# Fitting a minibinder to holo-[acyl-carrier-protein] synthase

The binder covers a largely hydrophobic face of beta strands on holo-[acyl-carrier-protein] synthase from Mollicutes. The target's N-terminus lies at one end of this surface, and a charged loop at the other.

Target sequence: MINNVGIDIVENKRIKLKKEFIIKVLSTNEIQTFNTKTKKQKKEFLAGRWAVKEAIIKTLDQAISMNKIDIEYVNQKPVIQNKELQNILISISHEKKYAIGIALKQSDNK

Starting binder, 72 residues: GKIVTITVIDPDGKIIELEINEEEDRAILRRQLRDAERAYRVLVEEEGVSPSTYPAQLIYEIIKAIRDILAQ

This is the structural model for those sequences.
Amino acid sequence: MINNVGIDIVENKRIKLKKEFIIKVLSTNEIQTFNTKTKKQKKEFLAGRWAVKEAIIKTLDQAISMNKIDIEYVNQKPVIQNKELQNILISISHEKKYAIGIALKQSDNK
Amino acid sequence: GKIVTITVIDPDGKIIELEINEEEDRAILRRQLRDAERAYRVLVEEEGVSPSTYPAQLIYEIIKAIRDILAQ
């Protein structure tokens, strides 16, 4: 059963493709995917990952750096790859002006 | 404690059941509600996304569930 929720919104125009920000937000695996993208796709990718990682962090008791969260698309759905976070379901929406991240945390005992 | 259960169908047709427990800290619930309401407004009112789409439906059901809990 889901017992915690995180939601966050990132305005796409806030995205700057600075190396320091990219490595703050993206995991090593995600940077490899990011590097295959066009400039426009890079901004969309980064906005979506930022939004959903903020949402994930809102469901956690302990702080974790965003670049320690690794997300990969599996069967056309975003899935957290970190074993300790696999009780969290996520959704990423990419719209014209915004990216929206949703995180649904399941209780370990439920 | 009171439990509000919501059901949303994800894009694959799978049923997602949410259980929101009223025993959660009310300050946390109010923050979650503000975030959800802003996200819904952005999706539906600013971006023009249909309310029947998965992300809008999910957010809407979360809003309803938290409002029900906070109304006592």
């Amino acid at each position: 059963m889901i017992n915690n929720v995180g939601i966050d919104i990132v305005e796409n125009k806030r995205i700057k493709l600075k190396k320091e920000f990219i490595i703050k937000v993206l995991s090593t695996n995600e940077i490899q995917t990011f590097n295959t993208k066009t400039k426009k796709q890079k901004k969309e990718f980064l906005a979506g990952r930022w939004a959903v990682k903020e949402a994930i962090i809102k469901t956690l008791d302990q702080a974790i750096s965003m670049n320690k969260i690794d997300i990969e698309y599996v069967n056309q759905k975003p899935v957290i790859q970190n074993k300790e976070l696999q009780n969290i379901l996520i959704s990423i929406s990419h719209e014209k002006k915004y990216a929206i991240g949703i995180a649904l945390k399941q209780s370990d005992n439920k | 404690g009171k439990i509000v259960t919501i059901t949303v169908i994800d894009p694959d047709g799978k049923i997602i059941e949410l259980e929101i427990n009223e025993e959660e800290d009310r300050a946390i619930l109010r923050r979650q509600l503000r975030d959800a309401e802003r996200a819904y407004r952005v999706l539906v009112e600013e971006e023009g996304v249909s309310p029947s789409t998965y992300p809008a439906q999910l957010i809407y059901e979360i809003i309803k569930a938290i409002r029900d809990i906070l109304a006592q």

The binder's second strand pairs with the target's backbone at I2. Its first helix runs past target N4, K58 and I9 toward the loop at E95 to K97, while its second helix rests on target V5, I102 and L104.

Every structure and outcome here reflects a computational prediction of the interface, not a laboratory measurement. Each candidate is compared with the reference, the best design so far.

## 1. Positions 31 and 47

The first candidate carries R to N at position 31 and E to I at position 47, and is predicted to be strongly affinity-reducing. Binder E47, at the end of the first helix, hydrogen-bonds to the backbone of target K96, K97 and Y98. Isoleucine touches K96 and Y98 but cannot make those bonds, and the binder shifts. Binder R31 only grazes the target, so E47 is the likelier loss.

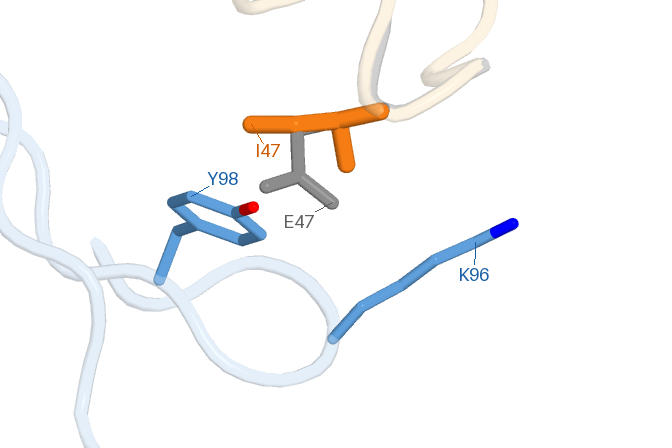
E to I at position 47 near target K96 and Y98, with the old binder laid onto the new pose, the old side chain gray, the new orange and target residues blue. Each close-up shows one of several predicted models, with close polar atoms joined by dashes; the description keeps to bonds found in a majority of the models.

## 2. Position 58

Against the target, L to Q at position 58 makes for a much worse predicted binder. The leucine, on the second helix, lies against target I102 and L104. With glutamine, the binder cannot be placed reliably, probably because a polar amide suits this greasy patch poorly.

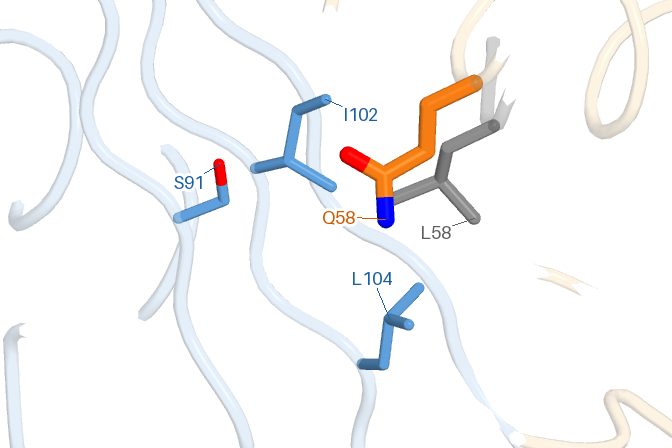
L to Q at position 58, with target S91, I102 and L104.

## 3. Positions 16 and 21

Relative to the reference, a candidate with I to Q at position 16 and N to D at position 21 is predicted to bind better. Neither original residue, both on the second strand, touches the target steadily. Binder Q16 now reaches target I2, D21 remains free, and binder D10 and P11 gain contacts along target L89 to S91. The substitutions cannot be credited separately, and both enter the reference.

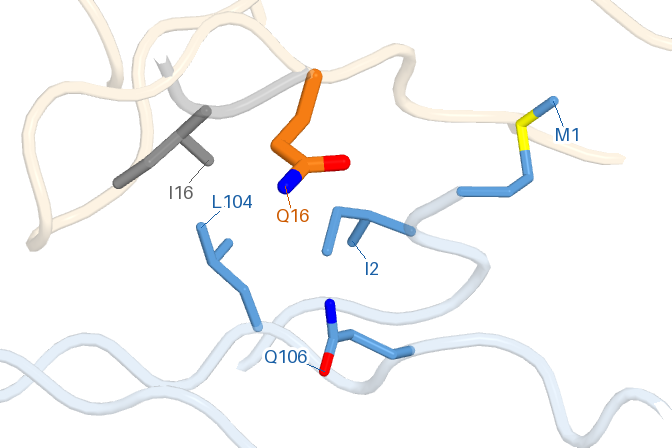
I to Q at position 16, with target M1, I2, L104 and Q106.

## 4. Positions 32 and 42

With Q to R at position 32 and V to N at position 42, predicted binding appears greatly diminished. In the reference's first helix, Q32 hydrogen-bonds to target N4, and V42 covers target I9 and Y98. The candidate has no trustworthy placement. Either a long, charged replacement for the amide or a polar replacement for valine could be responsible.

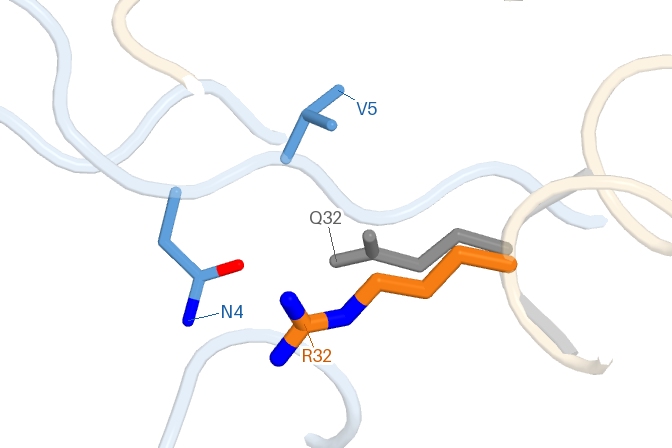
Q to R at position 32 near target N4 and V5, with the candidate laid onto the earlier pose.

## 5. Position 11

Under P to N at position 11, the interface is expected to become weaker. This loop proline nestles against target L89, I90, S91 and L104. Asparagine gives that up for a backbone hydrogen bond with target K77, and binder Q16 leaves target I2. The new bond apparently does not repay the lost packing.

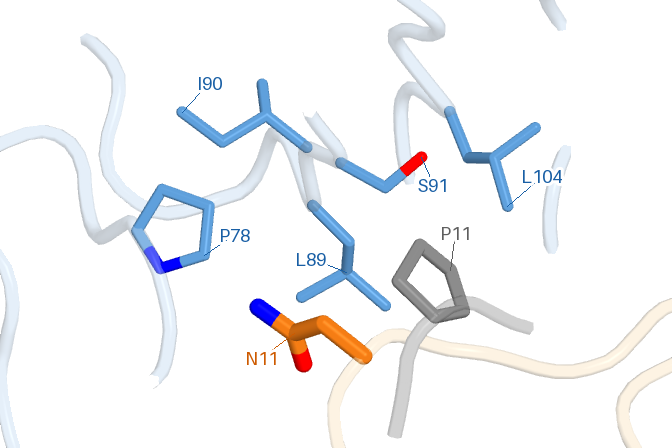
P to N at position 11, with target L89, I90, S91 and L104.

## 6. Position 55

The takeaway for P to N at position 55 is that predicted binding improves. Proline, on the second helix, touches target I102. Asparagine keeps that contact and adds hydrogen bonds to target S91 and S93, whose hydroxyls are natural partners for an amide. These bonds plausibly outweigh the one binder Y54 loses to target S91. This candidate becomes the reference.

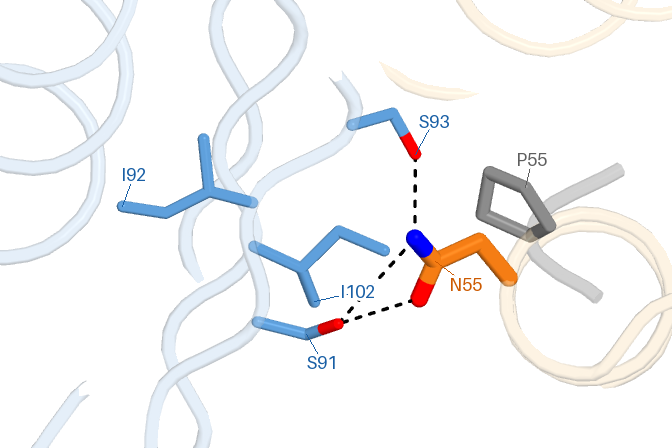
P to N at position 55, with target S91, S93 and I102.

## 7. Positions 12 and 42

D to R at position 12 with V to P at position 42 is predicted to be affinity-neutral. Binder R12 rests on target L89, which the loop aspartate only brushes. Binder P42 keeps valine's contact with target Y98 and adds I9, but binder R38 and A39 lose I9. Gains and losses may cancel, and the reference stays.

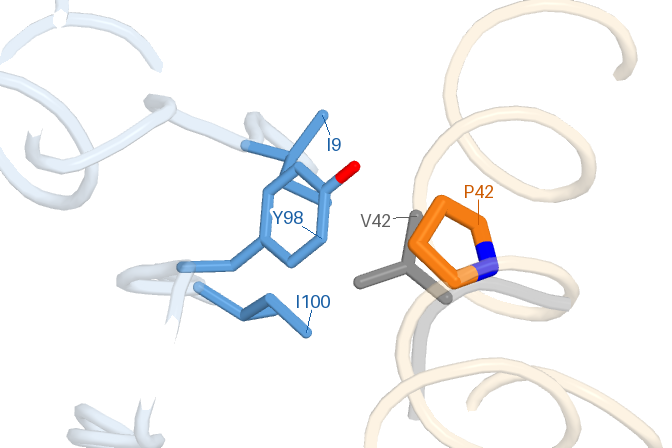
V to P at position 42, with target I9, Y98 and I100.

## 8. Position 59

Against the target, I to V at position 59 makes for an essentially unchanged binder in the prediction. Both side chains reach target I102 from the second helix, so the extra carbon seems dispensable. The reference keeps isoleucine.

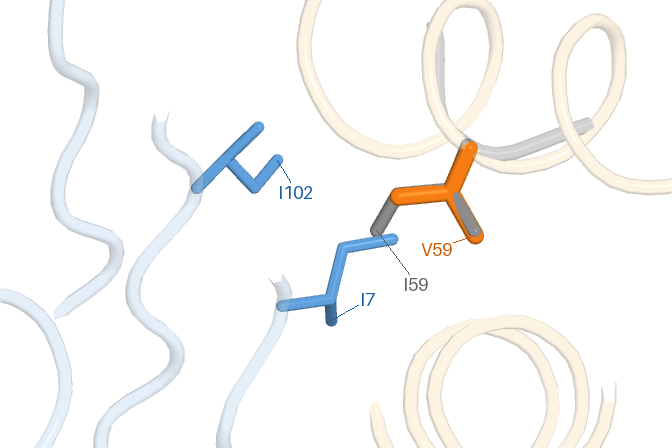
I to V at position 59, with target I7 and I102.

## 9. Position 47

Relative to the reference, the candidate with E to Q at position 47 is expected to bind far worse. Glutamine still touches target E95 and Y98, but the hydrogen bonds to the backbone of target K96 to Y98 disappear. A carboxylate is well suited to gathering backbone NH groups, and that seems to outweigh any repulsion from nearby target E95. The same reading fits isoleucine in candidate 1.

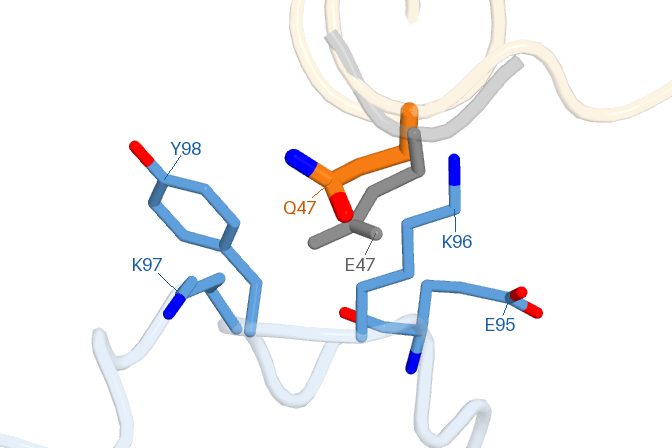
E to Q at position 47, with target E95, K96, K97 and Y98.

## 10. Positions 36 and 38

With A to L at position 36 and R to V at position 38, predicted binding appears sharply diminished. On the first helix, L36 makes fuller contact with target I7 than alanine does, but V38 scarcely reaches target I9, which arginine's long chain covers. Binder P11 also leaves target L89 and I90. Crowding at 36 or lost reach at 38 could explain the result.

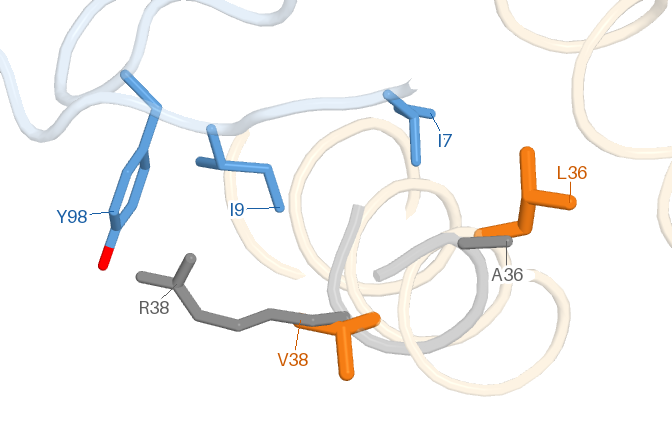
R to V at position 38 and A to L at position 36, with target I7, I9 and Y98.

## 11. Positions 12 and 19

Under D to I at position 12 and E to D at position 19, the modelled interface becomes weaker. Position 12 remains marginal, now skimming target N75. Binder E19 pairs backbone to backbone with target I2, whereas D19 bonds through its backbone to target N4, and the binder shifts. Aspartate is a poorer strand former, which may disturb the pairing.

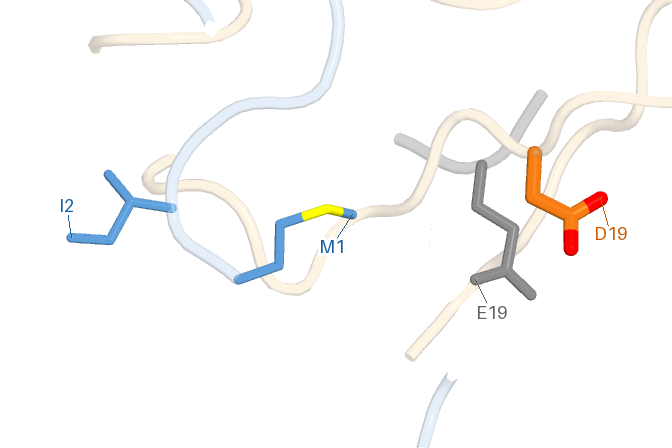
E to D at position 19, with target M1 and I2.

## 12. Position 18

For L to P at position 18, the takeaway is that predicted binding deteriorates badly. Leucine touches target I2 and V5, while proline keeps only I2. Proline also lacks a backbone NH and fits poorly within a strand, so it may distort the segment that pairs with the target.

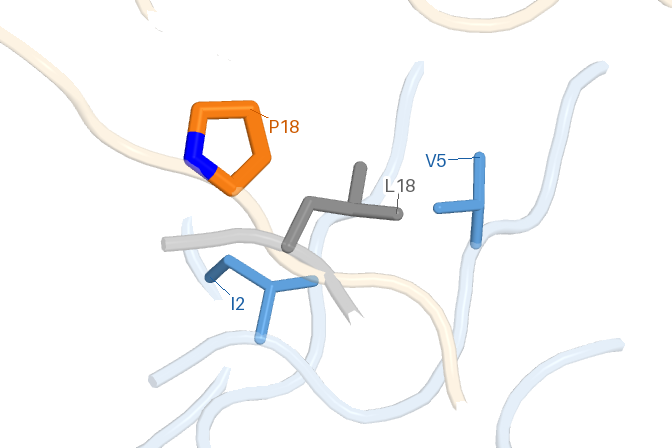
L to P at position 18, with target I2 and V5.

## 13. Positions 18 and 22

L to M at position 18 with E to F at position 22 is predicted to be affinity-enhancing. Binder M18 keeps target I2 but loses V5, and position 22 makes no steady contact before or after. Elsewhere, binder I20 gains target I2 and V5, I3 gains target M1, and P11 leaves target L89 and I90. Candidate 12 shows similar changes, so contacts alone do not explain the difference; methionine may simply preserve the strand better than proline. Both substitutions are carried forward.

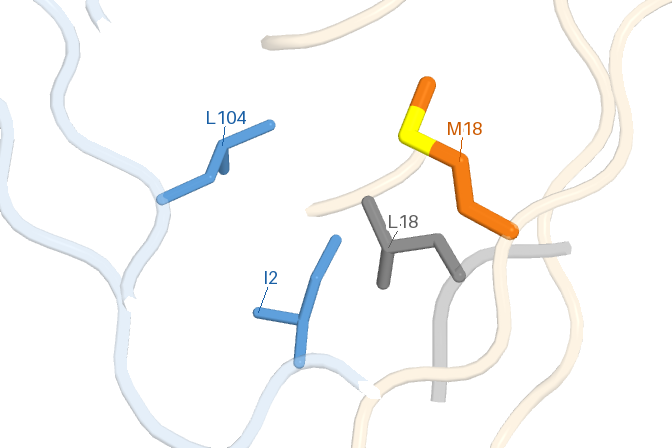
L to M at position 18 near target I2 and L104, with the old binder laid onto the new pose.

## 14. Positions 32 and 43

Against the target, Q to N at position 32 with L to F at position 43 makes for a far worse predicted binder. The shorter N32 loses glutamine's hydrogen bonds to target N4 and the V5 backbone. Binder F43 keeps leucine's contacts with target E95 and I100 and adds S93. Lost reach is a plausible cause, though the bulky ring may also matter.

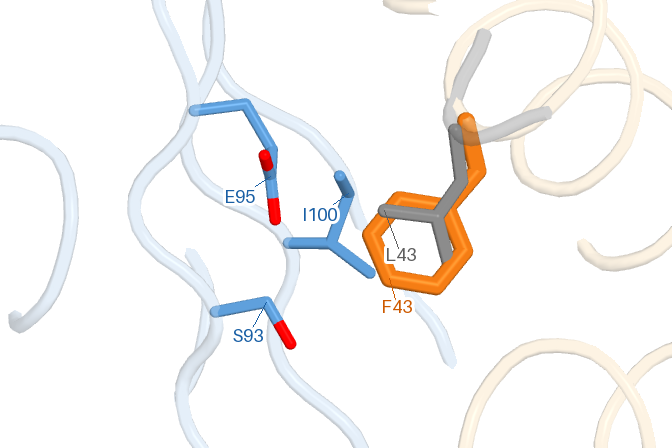
L to F at position 43, with target S93, E95 and I100.

## 15. Positions 35 and 46

Relative to the reference, a candidate with D to Y at position 35 and E to Y at position 46 is predicted to bind worse. Binder Y35 leans on target K58 but cannot reproduce aspartate's salt bridge. Binder Y46 forfeits glutamate's hydrogen bond to target Y98, and binder Q32 loses its bond to target N4. These polar losses on the first helix seem to outweigh new packing against target I100.

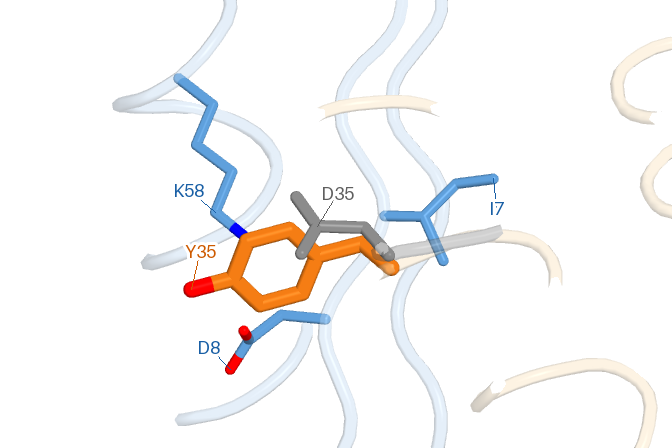
D to Y at position 35, with target I7, D8 and K58.

## 16. Positions 49 and 59

With V to W at position 49 and I to V at position 59, predicted binding appears much diminished. Tryptophan, in the loop between the helices, keeps valine's contact with target E95 and adds a hydrogen bond to it. However, binder L43 loses E95, and V59 hardly meets target I102. Since V59 alone is neutral in an earlier reference, suspicion falls on tryptophan's bulk.

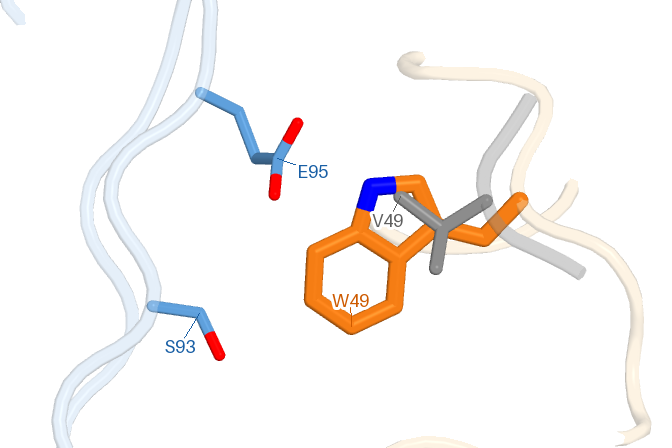
V to W at position 49, with target S93 and E95.

## 17. Positions 20 and 39

Under I to Y at position 20 and A to L at position 39, the interface is expected to become far weaker. Binder Y20 touches target I2 and V5, as isoleucine does. Binder L39 extends alanine's contact with target I9 to I7, I100 and I102, while binder V49 loses target E95. The added contacts do not explain the decline, though either larger residue might overfill its space.

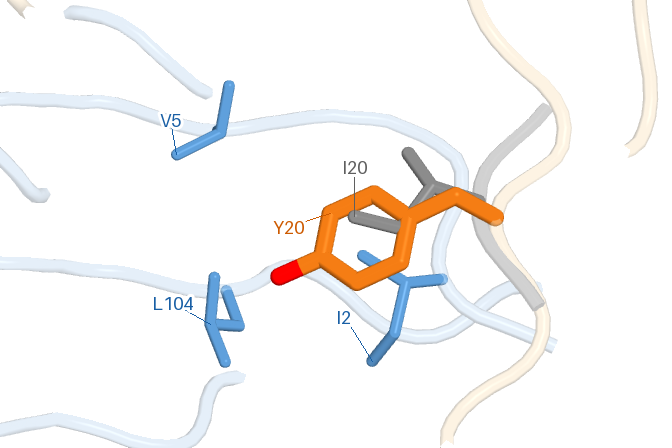
I to Y at position 20, with target I2, V5 and L104.

## 18. Position 14

The takeaway for K to E at position 14 is that predicted binding holds steady. Neither residue at this second-strand position touches the target consistently, which probably explains why reversing the charge matters little. The reference keeps lysine.

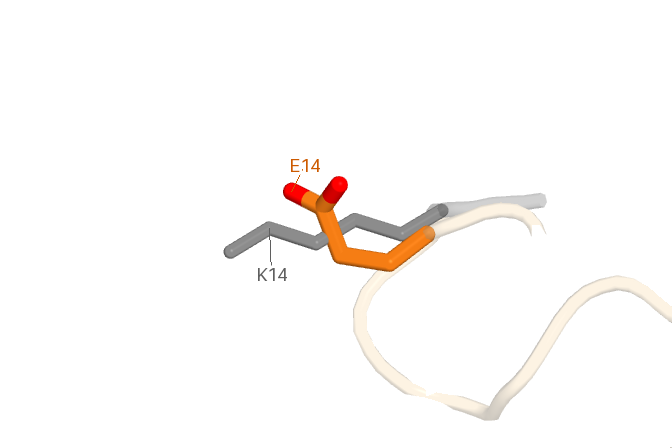
K to E at position 14, with no target residue near enough to be drawn.

## What this target asks of a binder

The best design is candidate 13, which differs from the start by Q16, M18, D21, F22 and N55. It is predicted to bind far better than the starting design, with a confidently modelled interface.

Final binder: GKIVTITVIDPDGKIQEMEIDFEEDRAILRRQLRDAERAYRVLVEEEGVSPSTYNAQLIYEIIKAIRDILAQ

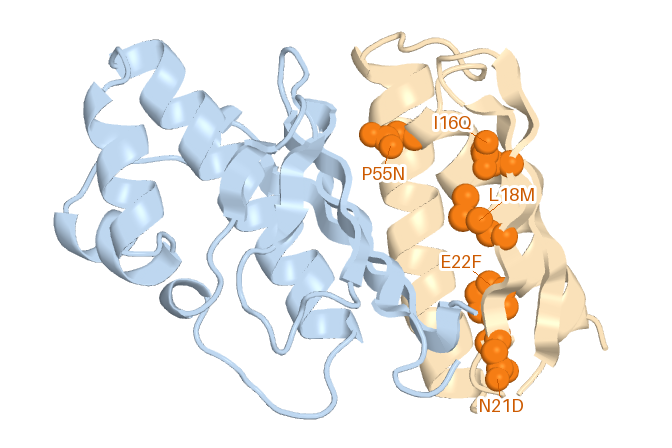
The whole final complex, with the target pale blue, the binder pale orange and side chains that differ from the start as orange spheres.

The clearest preferences come from single substitutions. The predictions favor glutamate at binder position 47 to grip the backbone of target K96 to Y98, asparagine at 55 to meet target S91 and S93, and hydrophobic leucine at 58 against target I102. Isoleucine or valine serves at 59. They also favor an intact binder strand from 18 to 21 beside target M1, I2 and V5, with nonpolar side chains at 18 and 20.

Paired substitutions give less certain support for keeping binder Q32 by target N4 and V5, D35 opposite target K58, and E46 beside target Y98. The same holds for binder R38, A39, V42 and L43 over target I9, Y98 and I100.

The predictions argue against removing the carboxylate at binder position 47, or placing glutamine at 58, asparagine at 11 or proline at 18. More tentatively, they discourage larger side chains at 20, 36, 39, 43 and 49, where added bulk accompanies much weaker predicted binding even when it brings new contacts.